# Substitutions in a nanobody designed against a Myxococcales oxidoreductase

The target was a nitroreductase family deazaflavin-dependent oxidoreductase from a Myxococcales bacterium.

Target sequence: MALYFKPRGELLGRISRIHTWLYRKTRGRVGHGLIGLKILLLGSVGRKSGQLRVAPLPYFRVADYLVVIASNAAQAKHPAWYHNIRANPLVDVQLKGERFSARTRVLEGEERERAWRVVTTKEPRYAHYQELVERKIPVVALERVAT

Starting nanobody, numbered sequentially rather than by an antibody scheme: DVQLVESGGGLVQAGGSLRLSCAASGFTFDSFLEYWGRQAPGKGREWVSGILASTGYTAYASSVKGRFTISRDNAKNTLYLQMNNLKPEDTALYYCVKVYAEPNGSGYYYDYYQYWGQGTQVTVSS

Predicted structure:
Amino acid sequence: MALYFKPRGELLGRISRIHTWLYRKTRGRVGHGLIGLKILLLGSVGRKSGQLRVAPLPYFRVADYLVVIASNAAQAKHPAWYHNIRANPLVDVQLKGERFSARTRVLEGEERERAWRVVTTKEPRYAHYQELVERKIPVVALERVAT
Amino acid sequence: DVQLVESGGGLVQAGGSLRLSCAASGFTFDSFLEYWGRQAPGKGREWVSGILASTGYTAYASSVKGRFTISRDNAKNTLYLQMNNLKPEDTALYYCVKVYAEPNGSGYYYDYYQYWGQGTQVTVSS
């Protein structure tokens, strides 16, 4: 059972680690915009470990906030960062050499649907991802708080 | 050396109150995020409450919202957790964590550093 997901999860983990390293090394000059998507680094407190975990995530601007999409590359399970922010909504964001803290909020109802339309209009691949999974892909707002 | 020392735990009956403290020493930089976590016997860790130290913005796990209050005393470099209306399910080892970010040697990104206390036991009897 775990073996069938482990090689793919390990590959995704290695790619994510390399992408994060490049993004950090270059203040977003390399890694920002890879795969045709704008990328930020999300620092969230690990739900089980309590350690701050960093994930590179595509983001979209919707109204006055940024959103990130818990698509997990169309995997059946939610990504780890989603579970982390459900347990602890306080996160840190690194974006093109800037750093700021944010509160996460999982969008629901009409607000979620409006954001989803913006995201899927800009990047149709997310509509396709939704067709591939039974779970409703979460849309998470990053609301900047003053430092 | 950086040290975090929790205190204020103990045995209390359901409905009671406790105030936990986390005294910090040896810090040369301000943390940006401070939080309380807890771990019940045989269970995983649970985030309880956090505060962004520079702004005072607070957040709470749904299981404690309205009953617990996190706060800081900057002059004493001490983090607090006021726990009211305690329930048996609040029984756990409570620990504090402080996180800070430092620009790396190149100045192009931030590394995160995290310090943990040893914890203080809270036991809530029925």

All structures and binding outcomes here were predicted by computation, and none came from an assay.

## Round 1: p.Tyr109Ser + p.Gln114Asp

Together, p.Tyr109Ser + p.Gln114Asp in the binder's CDR3 loop were predicted to diminish binding sharply. Tyr109 had rested against target Arg24, while Gln114 had touched target Gln51 and hydrogen-bonded to the backbone of neighbouring Gly50 and Leu52. The variant could not be placed reliably. Aspartate is shorter than glutamine and lacks its hydrogen-bond donor, a plausible cause, although either substitution could have been responsible.

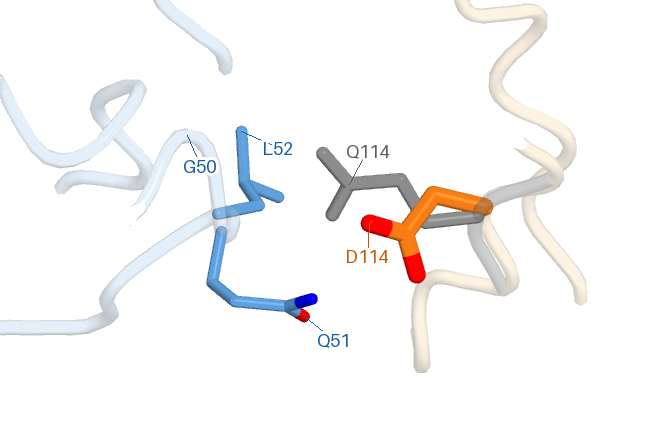
The p.Gln114Asp site beside target Gly50, Gln51 and Leu52, with the old side chain gray, the new one orange and target residues blue. Here and below, any dashes link polar atoms that lie close in one sampled model; the description keeps to bonds found in a majority of the models.

## Round 2: p.Leu33Ile + p.Tyr110Gln

The pair p.Leu33Ile + p.Tyr110Gln was far inferior to the starting design by the score. In CDR1, Leu33 had made a hydrophobic contact with target Leu90. In CDR3, Tyr110 had lain against target Arg99, its backbone hydrogen-bonded to target Gln94. No dependable pose emerged, perhaps because of the altered branching, the missing ring or both.

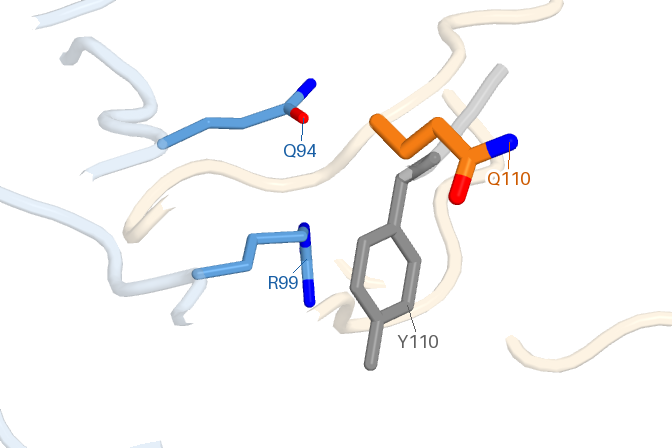
The p.Tyr110Gln substitution with target Gln94 and Arg99.

## Round 3: p.Thr55Ser + p.Asn104Ser

With p.Thr55Ser + p.Asn104Ser, computed binding went up, and this variant became the incumbent, the design on which later substitutions were made. In CDR2, Thr55 had touched target Ala146 and Thr147, whereas Ser55 met target Val145. Losing a methyl group may have let the loop settle better against the end of the target chain. Position 104 in CDR3 made no lasting contact before or after, but its contribution could not be separated here.

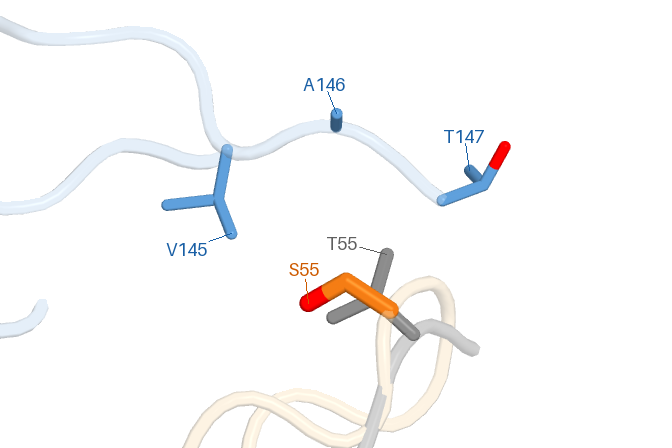
The p.Thr55Ser substitution near target Val145, Ala146 and Thr147.

## Round 4: p.Asp30Ser

In CDR1, p.Asp30Ser was predicted to be highly damaging. Asp30 had no stable contact with the target, yet replacing it left the nanobody without a credible pose. The contacts did not explain this.

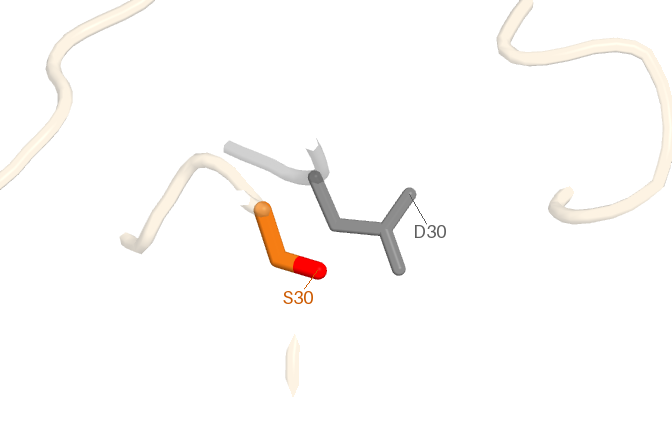
The p.Asp30Ser site, with no target residue close enough to draw.

## Round 5: p.Ser55Thr

The reversion p.Ser55Thr sent computed binding steeply down. Ser55 had sat against target Val145, and with threonine the complex became uncertain. Because Ser104 stayed in the binder, this comparison isolated a preference for serine at position 55 in that background. A simple clash seemed an incomplete explanation, since the starting design had accommodated threonine.

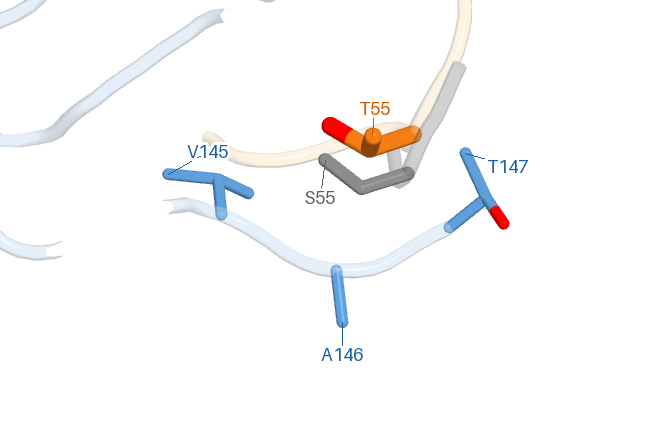
The p.Ser55Thr substitution beside target Val145, Ala146 and Thr147.

## Round 6: p.Glu102Lys

The CDR3 variant p.Glu102Lys was predicted to bind more tightly and became the incumbent. Neither glutamate nor lysine held a steady contact with the target. Reversing the charge may have changed longer-range electrostatics or the loop's preferred shape, but no direct interaction accounted for the gain.

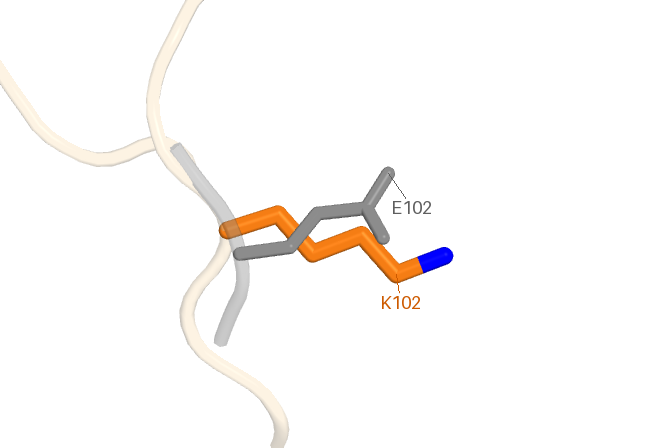
The p.Glu102Lys site, with no target residue within drawing distance.

## Round 7: p.Leu52Val

In CDR2, p.Leu52Val was predicted to be tolerated, with essentially no change, so the incumbent kept leucine. Valine reached the same target residues: Leu90, Ser101 and Val145. This largely hydrophobic patch apparently accepted either aliphatic side chain.

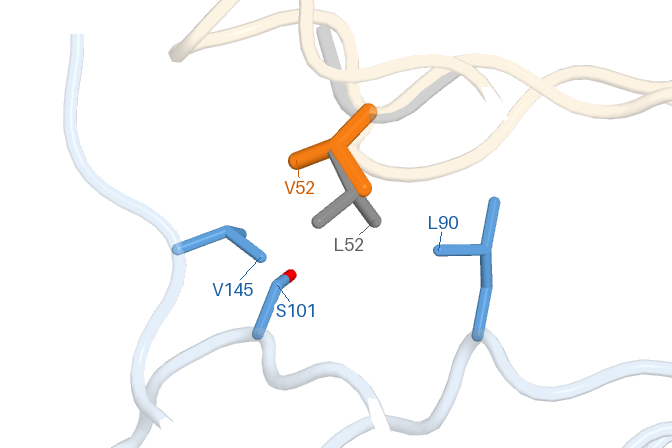
The binder's p.Leu52Val substitution against target Leu90, Ser101 and Val145.

## Round 8: p.Tyr110Gln

On its own, p.Tyr110Gln was predicted to diminish binding greatly. Tyr110 had pressed against target Gln94 and Arg99, with a backbone hydrogen bond to the former, and the variant had no trustworthy placement. Glutamine offers the same backbone atoms, so the loss pointed to the side chain, whose broad ring probably supported the packing. This substitution might also have sufficed to cause the result in round 2.

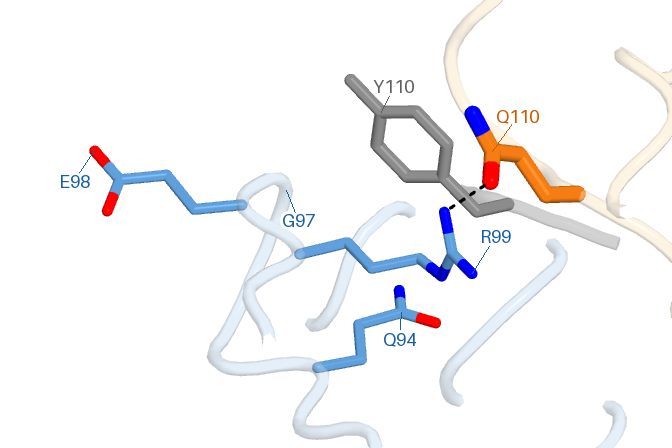
The p.Tyr110Gln substitution among target Gln94, Gly97, Glu98 and Arg99.

## Round 9: p.Tyr100Phe

The p.Tyr100Phe variant was superior by the score and was carried forward. This CDR3 substitution removed a hydroxyl group while preserving the ring. Neither residue engaged the target consistently, so the contacts offered no explanation, though better packing within the nanobody was one possibility.

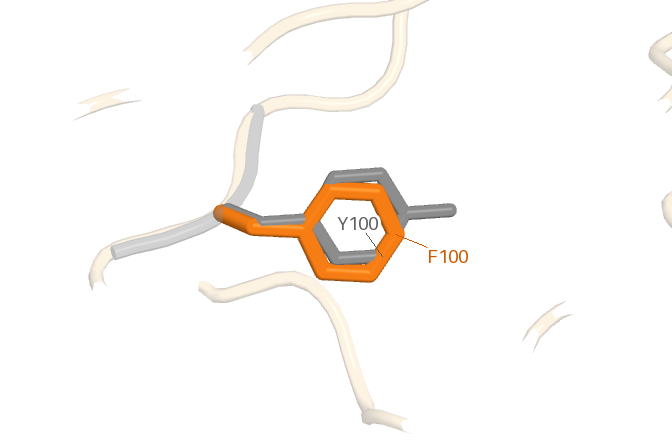
The p.Tyr100Phe site, with no target residue near enough to show.

## Round 10: p.Phe32Leu + p.Ala53Pro

Combining p.Phe32Leu + p.Ala53Pro, in CDR1 and CDR2, was predicted to boost binding, and both entered the incumbent. Going into this round, Phe32 touched only target Asp92, whereas Leu32 also reached target Arg99. The pose shifted, bringing binder Val99 against target Leu52 and parting framework Trp47 from target Ala87.

Position 53 had no persistent target contact with either residue. Proline may have stiffened CDR2 while the smaller leucine allowed a different fit, but neither could be credited alone.

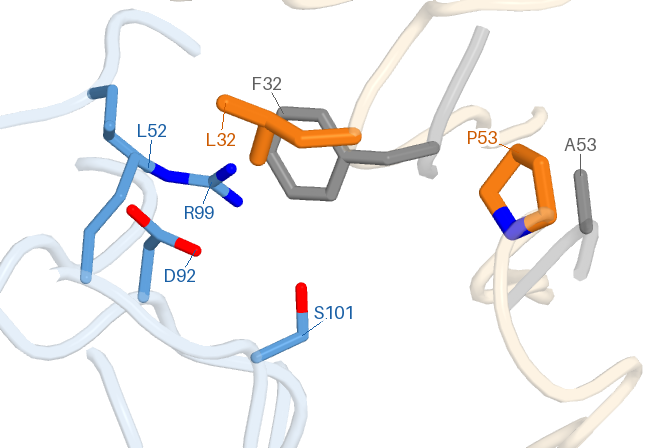
The p.Phe32Leu + p.Ala53Pro pair with target Leu52, Asp92, Arg99 and Ser101.

## Round 11: p.Ser55Asp + p.Gly107Ile

With p.Ser55Asp + p.Gly107Ile, the nanobody was predicted to bind far more weakly. Ser55 had by now nestled against target Val145 and Thr147, while Gly107 in CDR3 had no regular target partner. The variant yielded no convincing pose. A charge beside the target's valine could have been costly, as could a bulky, branched residue in place of flexible glycine.

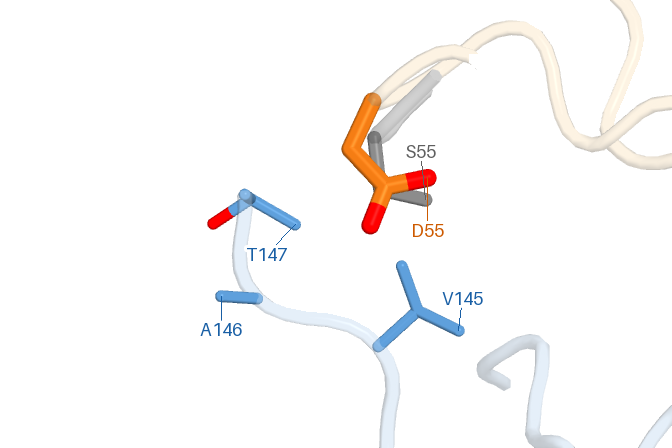
The p.Ser55Asp substitution next to target Val145, Ala146 and Thr147.

## Round 12: p.Leu33Val + p.Tyr110Asp

Computed binding went down a long way with p.Leu33Val + p.Tyr110Asp. Binder Leu33 had met target Leu90, and binder Tyr110 had covered target Gln94 and Arg99. Both replacements offered less packing surface, and no reliable complex was found. Any attraction between the new aspartate and the target's arginine was evidently too little to rescue the pair.

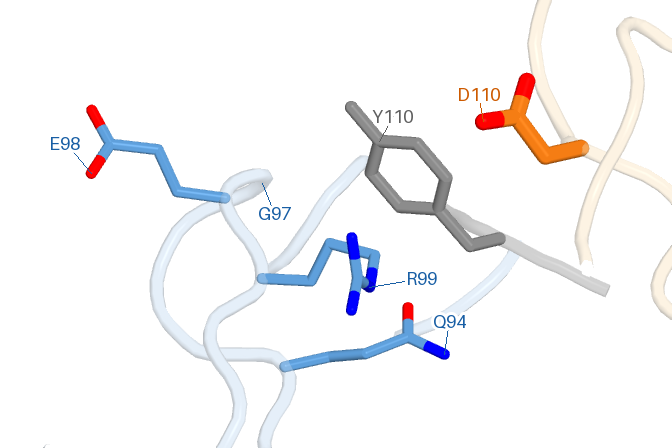
The p.Tyr110Asp substitution with target Gln94, Gly97, Glu98 and Arg99.

## Round 13: p.Ala101Asp

In CDR3, p.Ala101Asp was predicted to be severely damaging. Alanine had tucked against target Arg99. Aspartate formed a salt bridge with that arginine and touched target Gln94, but the pose moved. Binder Leu32 lost target Arg99, binder Ser55 lost target Thr147, and binder Val99 lost target Leu52. The new charge pair seemed to cost more in packing elsewhere than it returned.

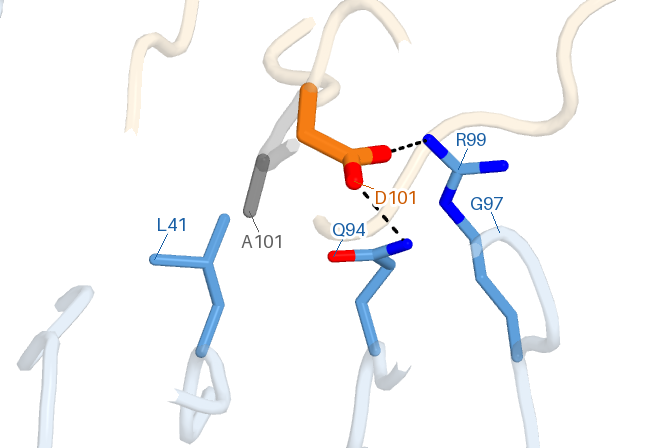
The binder's p.Ala101Asp substitution near target Leu41, Gln94, Gly97 and Arg99.

## Round 14: p.Tyr109Pro

The p.Tyr109Pro variant was far inferior by the score. In the incumbent, Tyr109 only grazed target Gln94, whereas Pro109 lay against target Ile39 in a different pose. Proline restricts the backbone, so it may have reshaped CDR3 next to Tyr110. Loss of the tyrosine itself could also have mattered, as it might have in round 1.

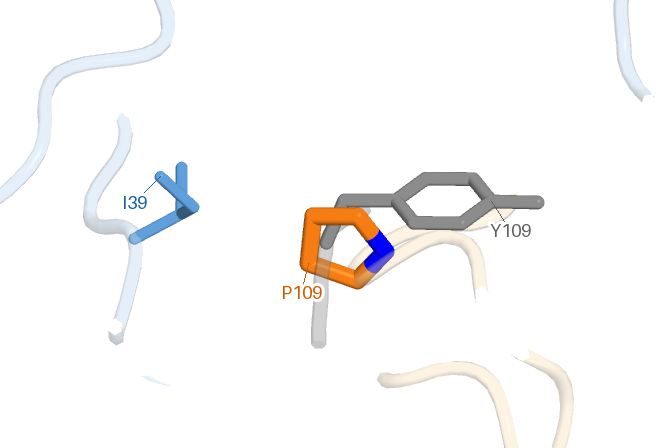
The p.Tyr109Pro substitution beside target Ile39.

## Round 15: p.Leu32Phe + p.Tyr108Gly

The combination p.Leu32Phe + p.Tyr108Gly was predicted to bind much more weakly. The nanobody adopted another pose, with position 32 trading target Asp92 and Arg99 for Leu41 and Val54. In CDR3, Tyr108 had brushed target Gly97, while Gly108 skimmed target Gly31, His32, Leu37 and Ile39. Earlier incumbents had carried Phe32, so a loop loosened by glycine was a reasonable suspect, though it was not tested alone.

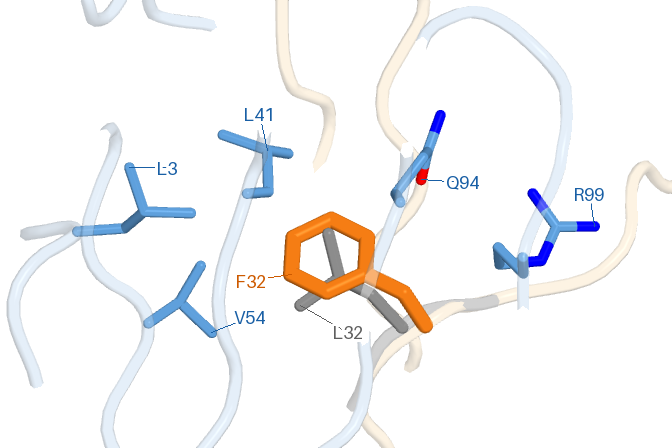
The p.Leu32Phe substitution with target Leu3, Leu41, Val54, Gln94 and Arg99.

## Round 16: p.Leu33Tyr + p.Tyr110Leu

Introducing p.Leu33Tyr + p.Tyr110Leu drove computed binding sharply down. Tyr33 still met target Leu90. Leu110 kept the contact with target Arg99 and the backbone hydrogen bond to target Gln94, but no longer packed against that glutamine. Farther away, binder Ser55 lost target Thr147 and binder Ala59 lost target Pro89. Added bulk at position 33 or the missing ring at 110 may have loosened the wider fit.

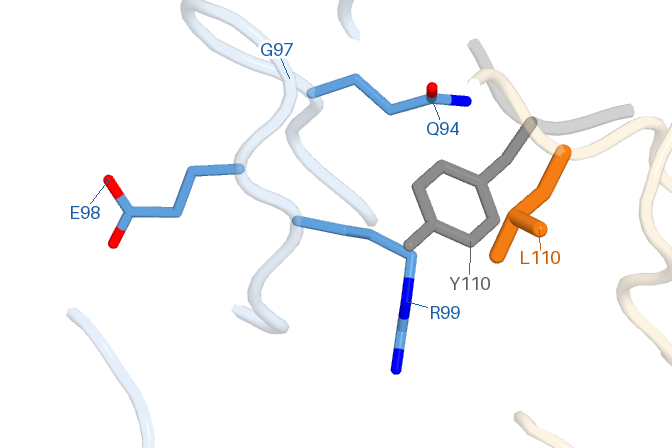
The p.Tyr110Leu substitution among target Gln94, Gly97, Glu98 and Arg99.

## The resulting design

The best design came from round 10 and carried p.Phe32Leu + p.Ala53Pro + p.Thr55Ser + p.Tyr100Phe + p.Glu102Lys + p.Asn104Ser. It was far superior to the start by the score, and its interface was predicted with confidence.

Final sequence: DVQLVESGGGLVQAGGSLRLSCAASGFTFDSLLEYWGRQAPGKGREWVSGILPSSGYTAYASSVKGRFTISRDNAKNTLYLQMNNLKPEDTALYYCVKVFAKPSGSGYYYDYYQYWGQGTQVTVSS

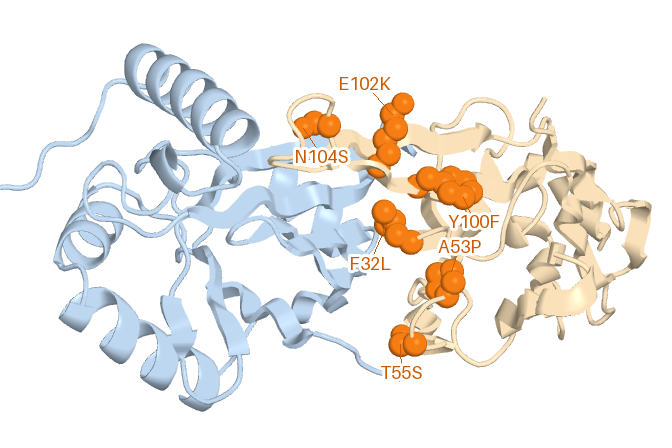
The whole final complex, with the target pale blue, the binder pale orange and side chains that differ from the start as orange spheres.

## What this target wants from a binder

The predictions favored hydrophobic packing around target Leu90, supplied by binder Leu33, Leu52, Tyr57 and Ala59, with valine tolerated at 52. Tyr57 also hydrogen-bonded to target Arg103. Nearby, a small serine at binder position 55 suited target Val145 and Thr147.

Around target Asp92, Gln94 and Arg99, the favored binder had an aromatic Tyr110, a small, neutral Ala101, and Leu32, which arrived together with Pro53. Binder Tyr112 hydrogen-bonded to target Asp92 and Gln94, while binder Tyr35 and Gln114 bonded to the target backbone around Gly50. Framework Trp47 and Trp116 added packing. None of those last five was varied alone, so the case for keeping them rested mainly on modelled contacts.

Away from direct contact, the predictions favored Asp30, Phe100 and Lys102 in the binder. They argued against threonine at 55, proline at 109, replacing Tyr110, and gaining a salt bridge at 101 at the expense of the surrounding fit. Changes at 33, 107, 108 and 114 appeared only in pairs predicted to be damaging, so their individual effects remained unknown.